Changing a nanobody against a YCII-related domain protein

The target is a YCII-related domain-containing protein from Oceanospirillales.

Target sequence: MRLACIFTDKIEMNEHRKMYGSDHLNYLKENNKEILIGGGFRDEVDGQFVGGMWILEVASFERATELIENDPYFVPELRSYKLKLWGKACDEPVVL

Starting nanobody, numbered sequentially along the chain: EVQLVESGGGLVQAGGSLRLSCVASGIIIEDHIMAWYRQPPGNERDWVATIKKKYLHYADSVKGRFTVSRDNAKNTLYLQMNSLEPEDTATYYCWDYKEDIWGQGTLVTVSS

The structures and effects described here are a model's predictions and have not been checked by experiment.

What happens with Ala35→Gly in the binder's CDR1? Predicted affinity stays about the same. Alanine only grazes the target's Glu77, and glycine makes no lasting contact, so the methyl group seems to contribute little. The binder's Trp47 picks up the target's Leu78, but the starting design remains the baseline.

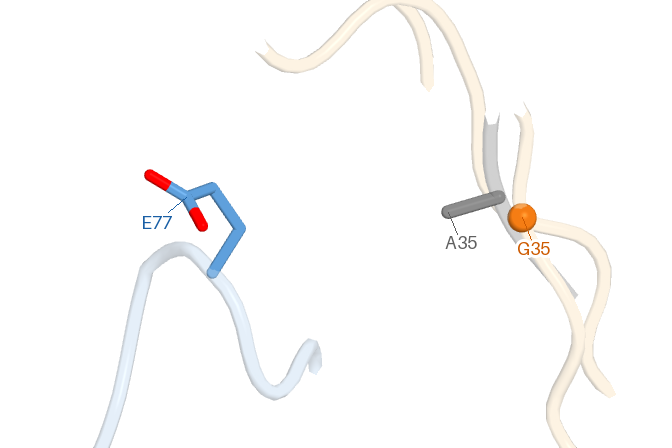
Ala35→Gly beside the target's Glu77, with the old side chain in gray, the new one in orange and target residues in blue. These views use one predicted model apiece and draw its polar contacts as dashes; the text follows the consensus of the predictions, so the two can differ.

How does Tyr97→Ile in CDR3 fare? It is predicted to weaken binding greatly. Tyrosine hydrogen-bonds to the target's Glu69 and rests against Glu69, Phe74 and Pro76. With isoleucine, the model cannot place the binder reliably. A shorter, branched side chain probably cannot replace both the flat ring and its hydroxyl.

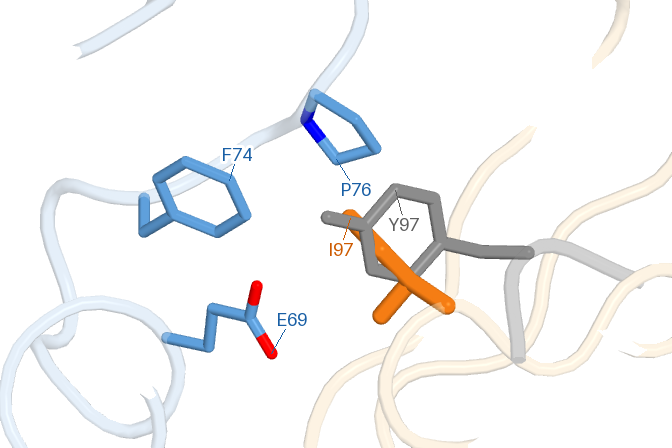
Tyr97→Ile with the target's Glu69, Phe74 and Pro76.

What about Lys52→Leu together with His57→Phe, both in CDR2? This variant is expected to be a much weaker binder. Lysine donates hydrogen bonds to the target's backbone at Glu69, Asp71 and Phe74, while histidine lies against its His16. Neither replacement side chain can form hydrogen bonds, and no convincing binding mode emerges. Either change could be responsible.

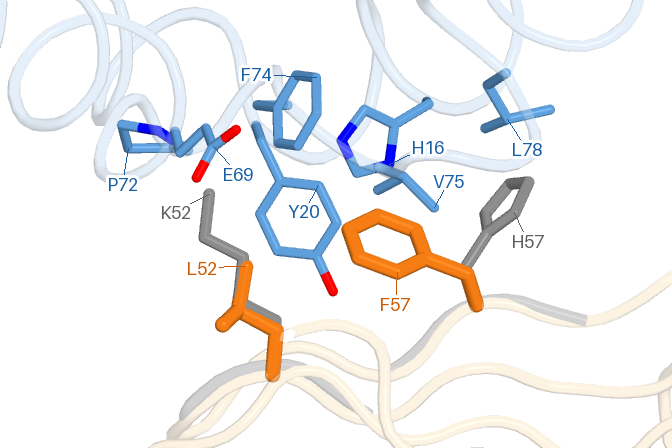
Lys52→Leu and His57→Phe laid onto the earlier design's pose, near the target's His16, Glu69 and Phe74.

What follows from pairing Ile33→His in CDR1 with Lys52→Val? Predicted affinity decreases sharply. Isoleucine covers the target's Phe74 and Pro76, a greasy patch that may suit polar histidine less well, and valine cannot reproduce lysine's bonds to the target backbone. The binder's position becomes uncertain, and the two effects cannot be separated.

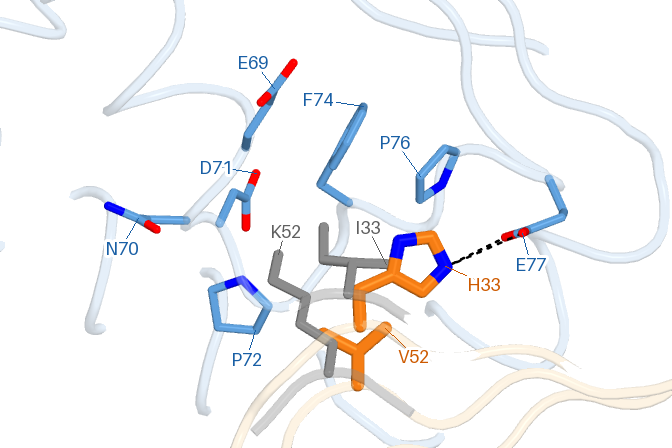
Ile33→His and Lys52→Val with the target's Glu69, Asp71, Phe74 and Pro76.

And Lys52→Ser on its own? The modelled interface is about as good as before, so the baseline stays. Serine makes no steady contact, giving up lysine's backbone hydrogen bonds and its contact with the target's Asn70. Those interactions appear dispensable here, at least when the replacement is small and polar.

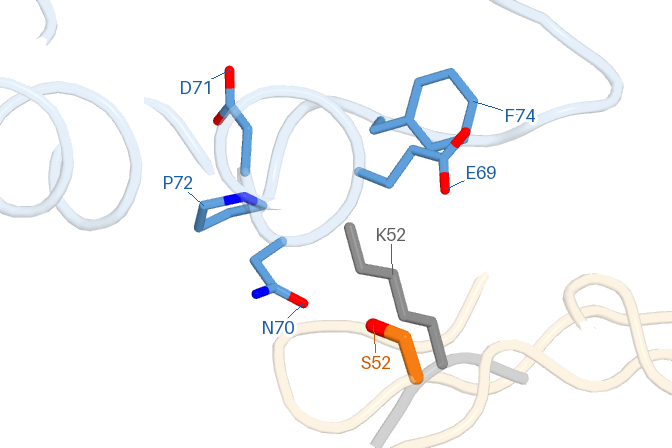
Lys52→Ser with the target's Glu69, Asn70, Asp71 and Phe74.

What does Tyr55→Met do in CDR2? It leaves predicted binding essentially unchanged and is not adopted. Tyrosine sits against the target's Tyr20, Asp23 and Pro72 and hydrogen-bonds to Asp23. Methionine loses Asp23 but keeps the other two, suggesting that nonpolar contact with those rings is enough in this design.

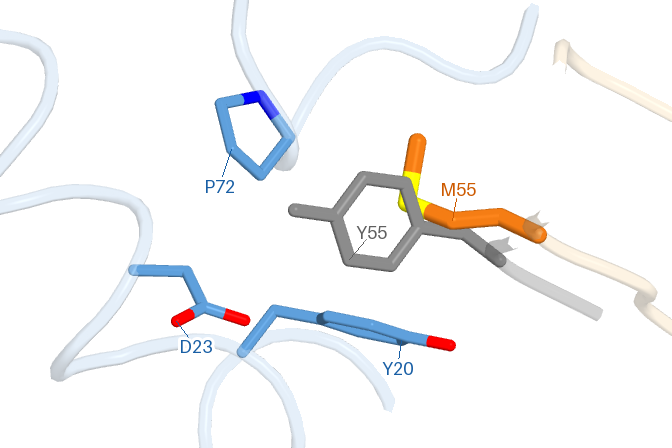
Tyr55→Met with the target's Tyr20, Asp23 and Pro72.

How does the design respond to Trp95→Arg in CDR3? Predicted affinity increases. Tryptophan lies on the target's Pro76, whereas arginine just brushes Glu77. Elsewhere, the binder's Trp47 gains the target's Leu78, Tyr97 stops packing against Glu69, and Asp60 comes near the like-charged Glu12 and Glu15. These contacts do not readily explain the gain, though a positive charge may suit this acidic surface. Arg95 joins the baseline.

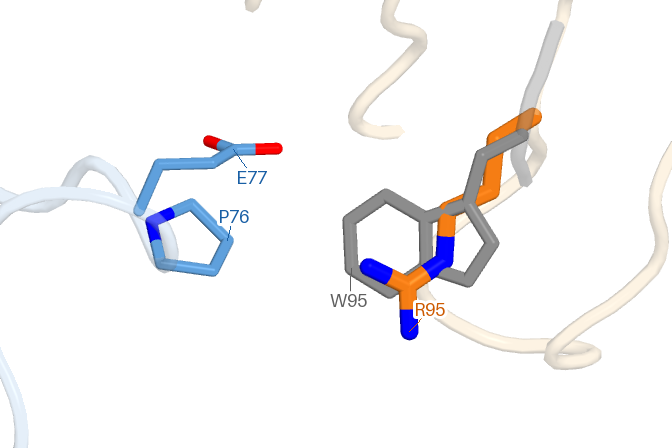
Trp95→Arg with the target's Pro76 and Glu77.

With Arg95 in place, what comes of Lys52→Arg? The variant is predicted to bind more tightly. Lysine's hydrogen bonds to the target backbone at Glu69, Asp71 and Phe74 give way to arginine's at Asn70 and Asp71, plus packing against Asn70. The binder's Tyr97 settles back against Glu69, and His57 trades the target's Tyr20 for Leu78. Arginine's broad, hydrogen-bonding tip may let the surrounding residues sit better. Arg52 is carried forward.

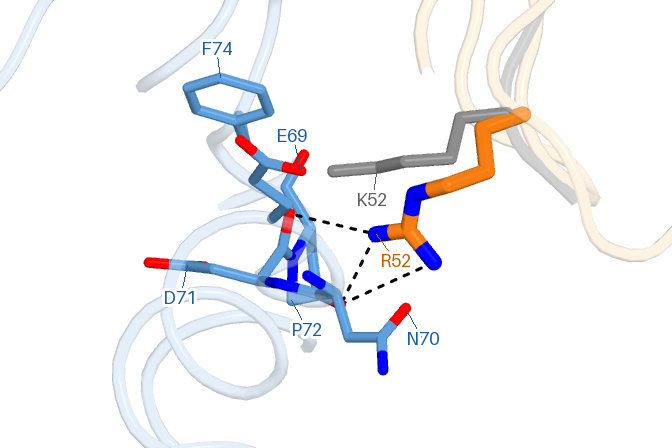
Lys52→Arg with the target's Glu69, Asn70, Asp71 and Phe74.

Where does Arg95→Phe lead? The modelled interface deteriorates markedly. Arginine's light touch on the target's Glu77 disappears, and phenylalanine finds no steady partner. The binder's Arg52 also loses its bond to the Asp71 backbone, and His57 shifts from Leu78 back to Tyr20. Arg95 seems to matter more than its slim contact suggests, perhaps through charge.

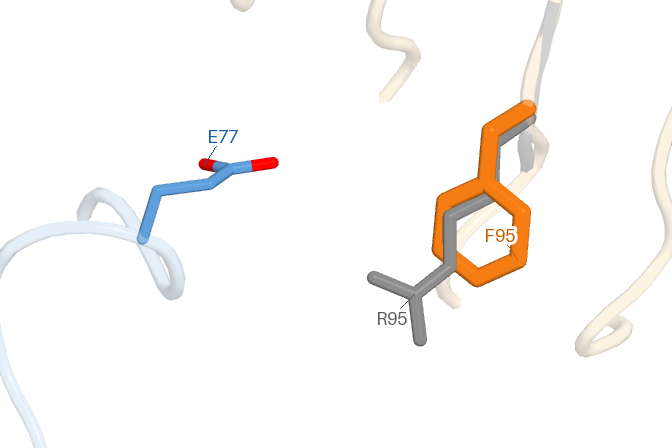
Arg95→Phe beside the target's Glu77.

What if His57→Phe is combined with Arg95→Tyr? A much weaker binder is expected. Histidine touches the target's His16, Val75 and Leu78, while phenylalanine reaches His16, Tyr20, Tyr73 and Val75. Tyr95, however, has no lasting contact, and the binder's Tyr97 loses its hold on Glu69 and Phe74. The previous step makes losing Arg95 a plausible cause, though Phe57 may contribute.

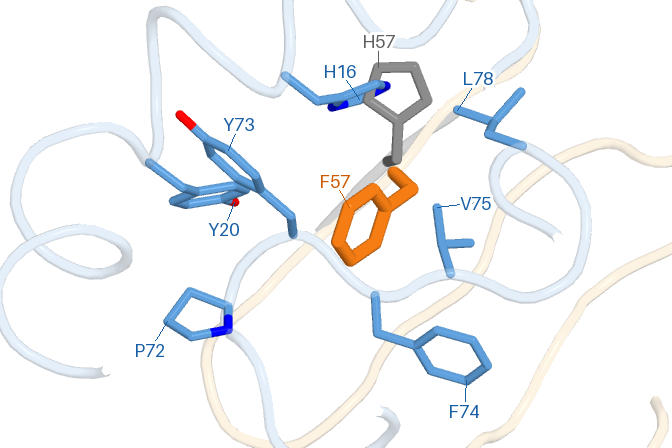
His57→Phe with the target's His16, Tyr20, Tyr73, Val75 and Leu78.

What is the effect of Lys54→Phe in CDR2? Predicted affinity drops steeply. Lysine forms a salt bridge with the target's Asp23, and its backbone hydrogen-bonds to Tyr20. With phenylalanine, the model finds no dependable arrangement. A bulky, uncharged ring may be a poor neighbor for the aspartate, or may disturb the binder's loop.

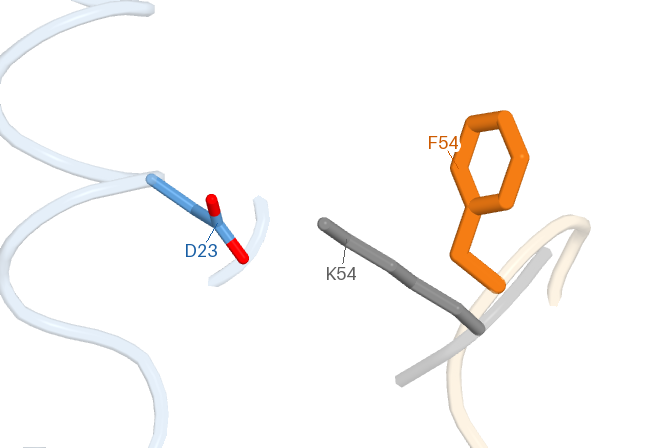
Lys54→Phe beside the target's Asp23.

How do Ala35→Gln and Tyr55→Arg work together? The pair is predicted to weaken binding substantially. Alanine sits at the edge of the target's Glu77, and tyrosine rests on Tyr20, Asp23 and Pro72. The variant has no reliable placement. Glutamine might crowd its site, or arginine might pack poorly on the target's rings, but this step cannot tell which.

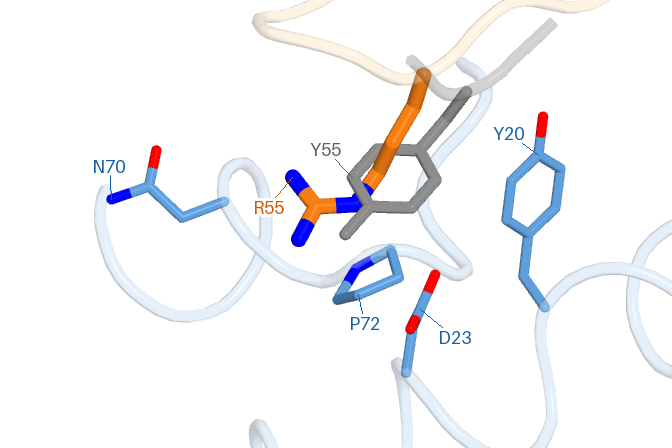
Tyr55→Arg with the target's Tyr20, Asp23 and Pro72.

What does Tyr97→Arg bring? The modelled interface becomes far worse. Arginine keeps the target's Pro76 and forms a salt bridge with Glu77, but abandons Glu69 and Phe74. The binder also loses the bridge from Lys54 to Asp23, and His57 swaps Leu78 for Tyr20. A new charge pair apparently cannot make up for what tyrosine provides.

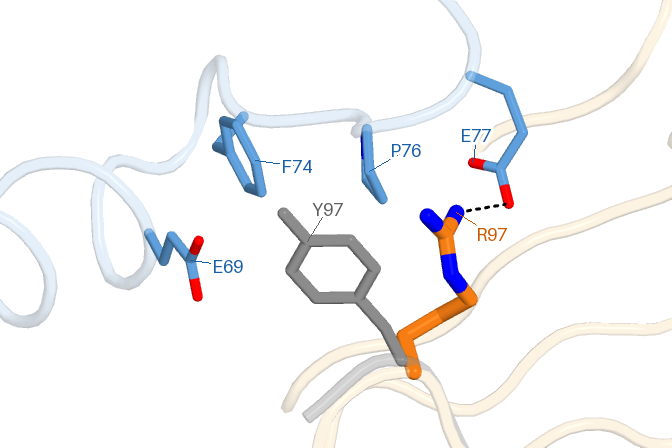
Tyr97→Arg with the target's Glu69, Phe74, Pro76 and Glu77.

How does Tyr55→Glu turn out? This variant is predicted to bind much more weakly. Tyrosine's contacts with the target's Tyr20, Asp23 and Pro72 give way to a complex the model cannot resolve. Glutamate offers little nonpolar surface and would put a negative charge near Asp23, both likely liabilities.

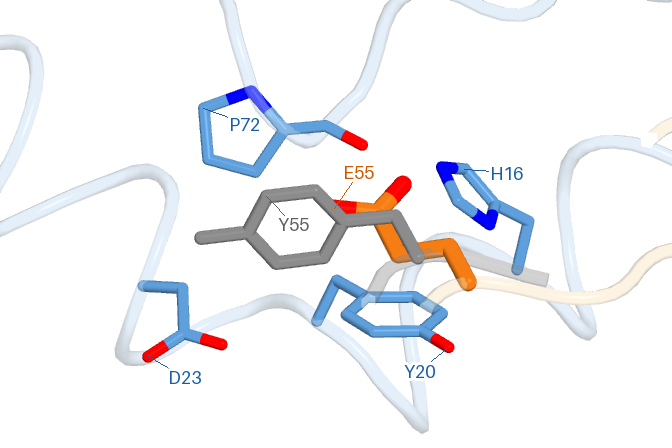
Tyr55→Glu with the target's His16, Tyr20, Asp23 and Pro72.

What happens when Tyr55→Met is made on the baseline carrying Arg52 and Arg95? Predicted affinity now decreases greatly. Tyrosine lies against the same target residues, Tyr20, Asp23 and Pro72, yet methionine yields no trustworthy placement. The contacts do not explain why the change was neutral earlier. Tolerance at this position seems to depend on the rest of the binder.

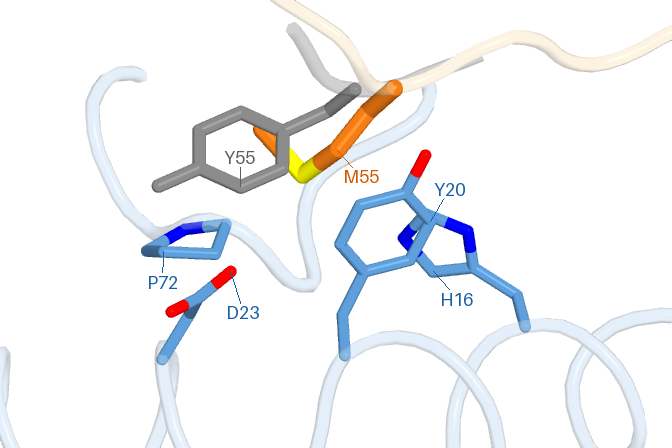
Tyr55→Met with the target's His16, Tyr20, Asp23 and Pro72.

What results from Arg52→Asn with His57→Ser? The modelled interface improves. Asparagine hydrogen-bonds to the target backbone at Glu69 and Phe74, replacing arginine's bonds at Asn70 and Asp71. Serine keeps only Val75 from histidine's contacts with His16, Val75 and Leu78. The binder's Lys53 now packs against the target's Asn70 and bonds to its backbone, while Lys54 loses its salt bridge to Asp23. Smaller side chains may let CDR2 settle more comfortably, though neither change can be credited alone. Both enter the baseline.

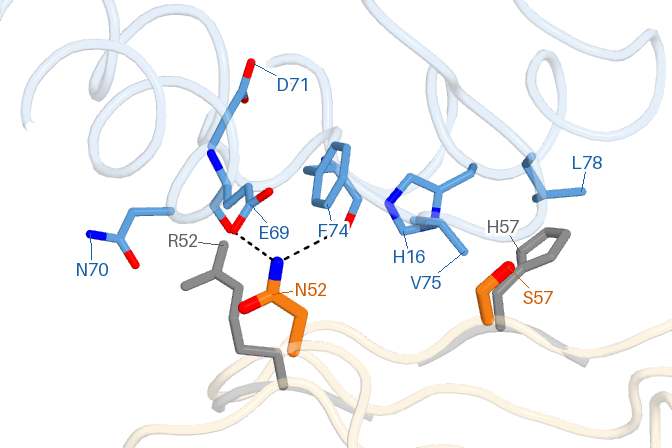
Arg52→Asn and His57→Ser with the target's His16, Glu69, Asn70, Phe74 and Val75.

How does Tyr97→Leu compare? It is expected to make a far weaker binder. Tyrosine again bonds to the target's Glu69 and covers Phe74 and Pro76, whereas leucine leaves the binding mode uncertain. As with isoleucine, hydrophobic bulk alone appears insufficient, and the baseline keeps Tyr97.

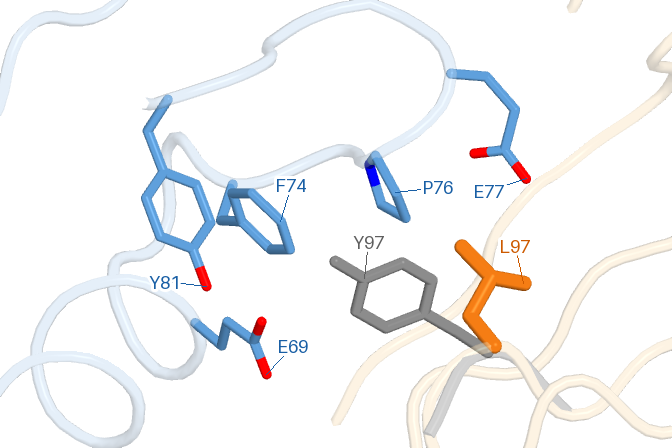
Tyr97→Leu laid onto the earlier design's pose, with the target's Glu69, Phe74 and Pro76.

The best design overall carries Lys52→Asn, His57→Ser and Trp95→Arg. Its interface is modelled with confidence, and it is predicted to bind much more tightly than the starting nanobody.

Final sequence: EVQLVESGGGLVQAGGSLRLSCVASGIIIEDHIMAWYRQPPGNERDWVATINKKYLSYADSVKGRFTVSRDNAKNTLYLQMNSLEPEDTATYYCRDYKEDIWGQGTLVTVSS

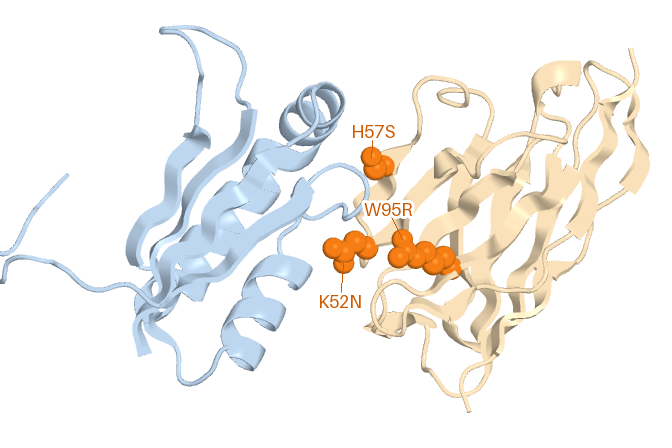
The final complex, with the target in pale blue, the binder in pale orange and side chains that differ from the start as orange spheres.

What does this target want from a binder? The predictions favor a grip on its stretch from Glu69 to Leu78, combining nonpolar packing with hydrogen bonds. The binder's Tyr97 supplies both, bonding to Glu69 while covering Phe74 and Pro76 alongside Ile33. In the framework, Tyr37 and Thr50 hydrogen-bond to the target's Glu77, and Trp47 lies across Val75, Glu77 and Leu78. Farther along, the binder's Lys63 pairs with the target's Glu15. These framework residues are never changed, so their importance is inferred from contacts alone.

In CDR2, the predictions favor a polar residue at 52, with Asn52 and Ser57 the best combination tried and Lys53 reaching the target's backbone at Asn70. They favor tyrosine at 55, against the target's Tyr20 and Pro72, and lysine over phenylalanine at 54, even though its salt bridge is dispensable. At 95 in CDR3, arginine does better than the aromatic residues despite making little direct contact.

The changes to avoid, by these predictions, are isoleucine, leucine or arginine at 97, glutamate at 55, methionine at 55 once the binder carries Arg52 and Arg95, and phenylalanine at 54 or 95. Greasy residues at 52, His33, Gln35, Arg55, Phe57 and Tyr95 also deserve caution, although each fares poorly only as part of a pair and is never tried alone.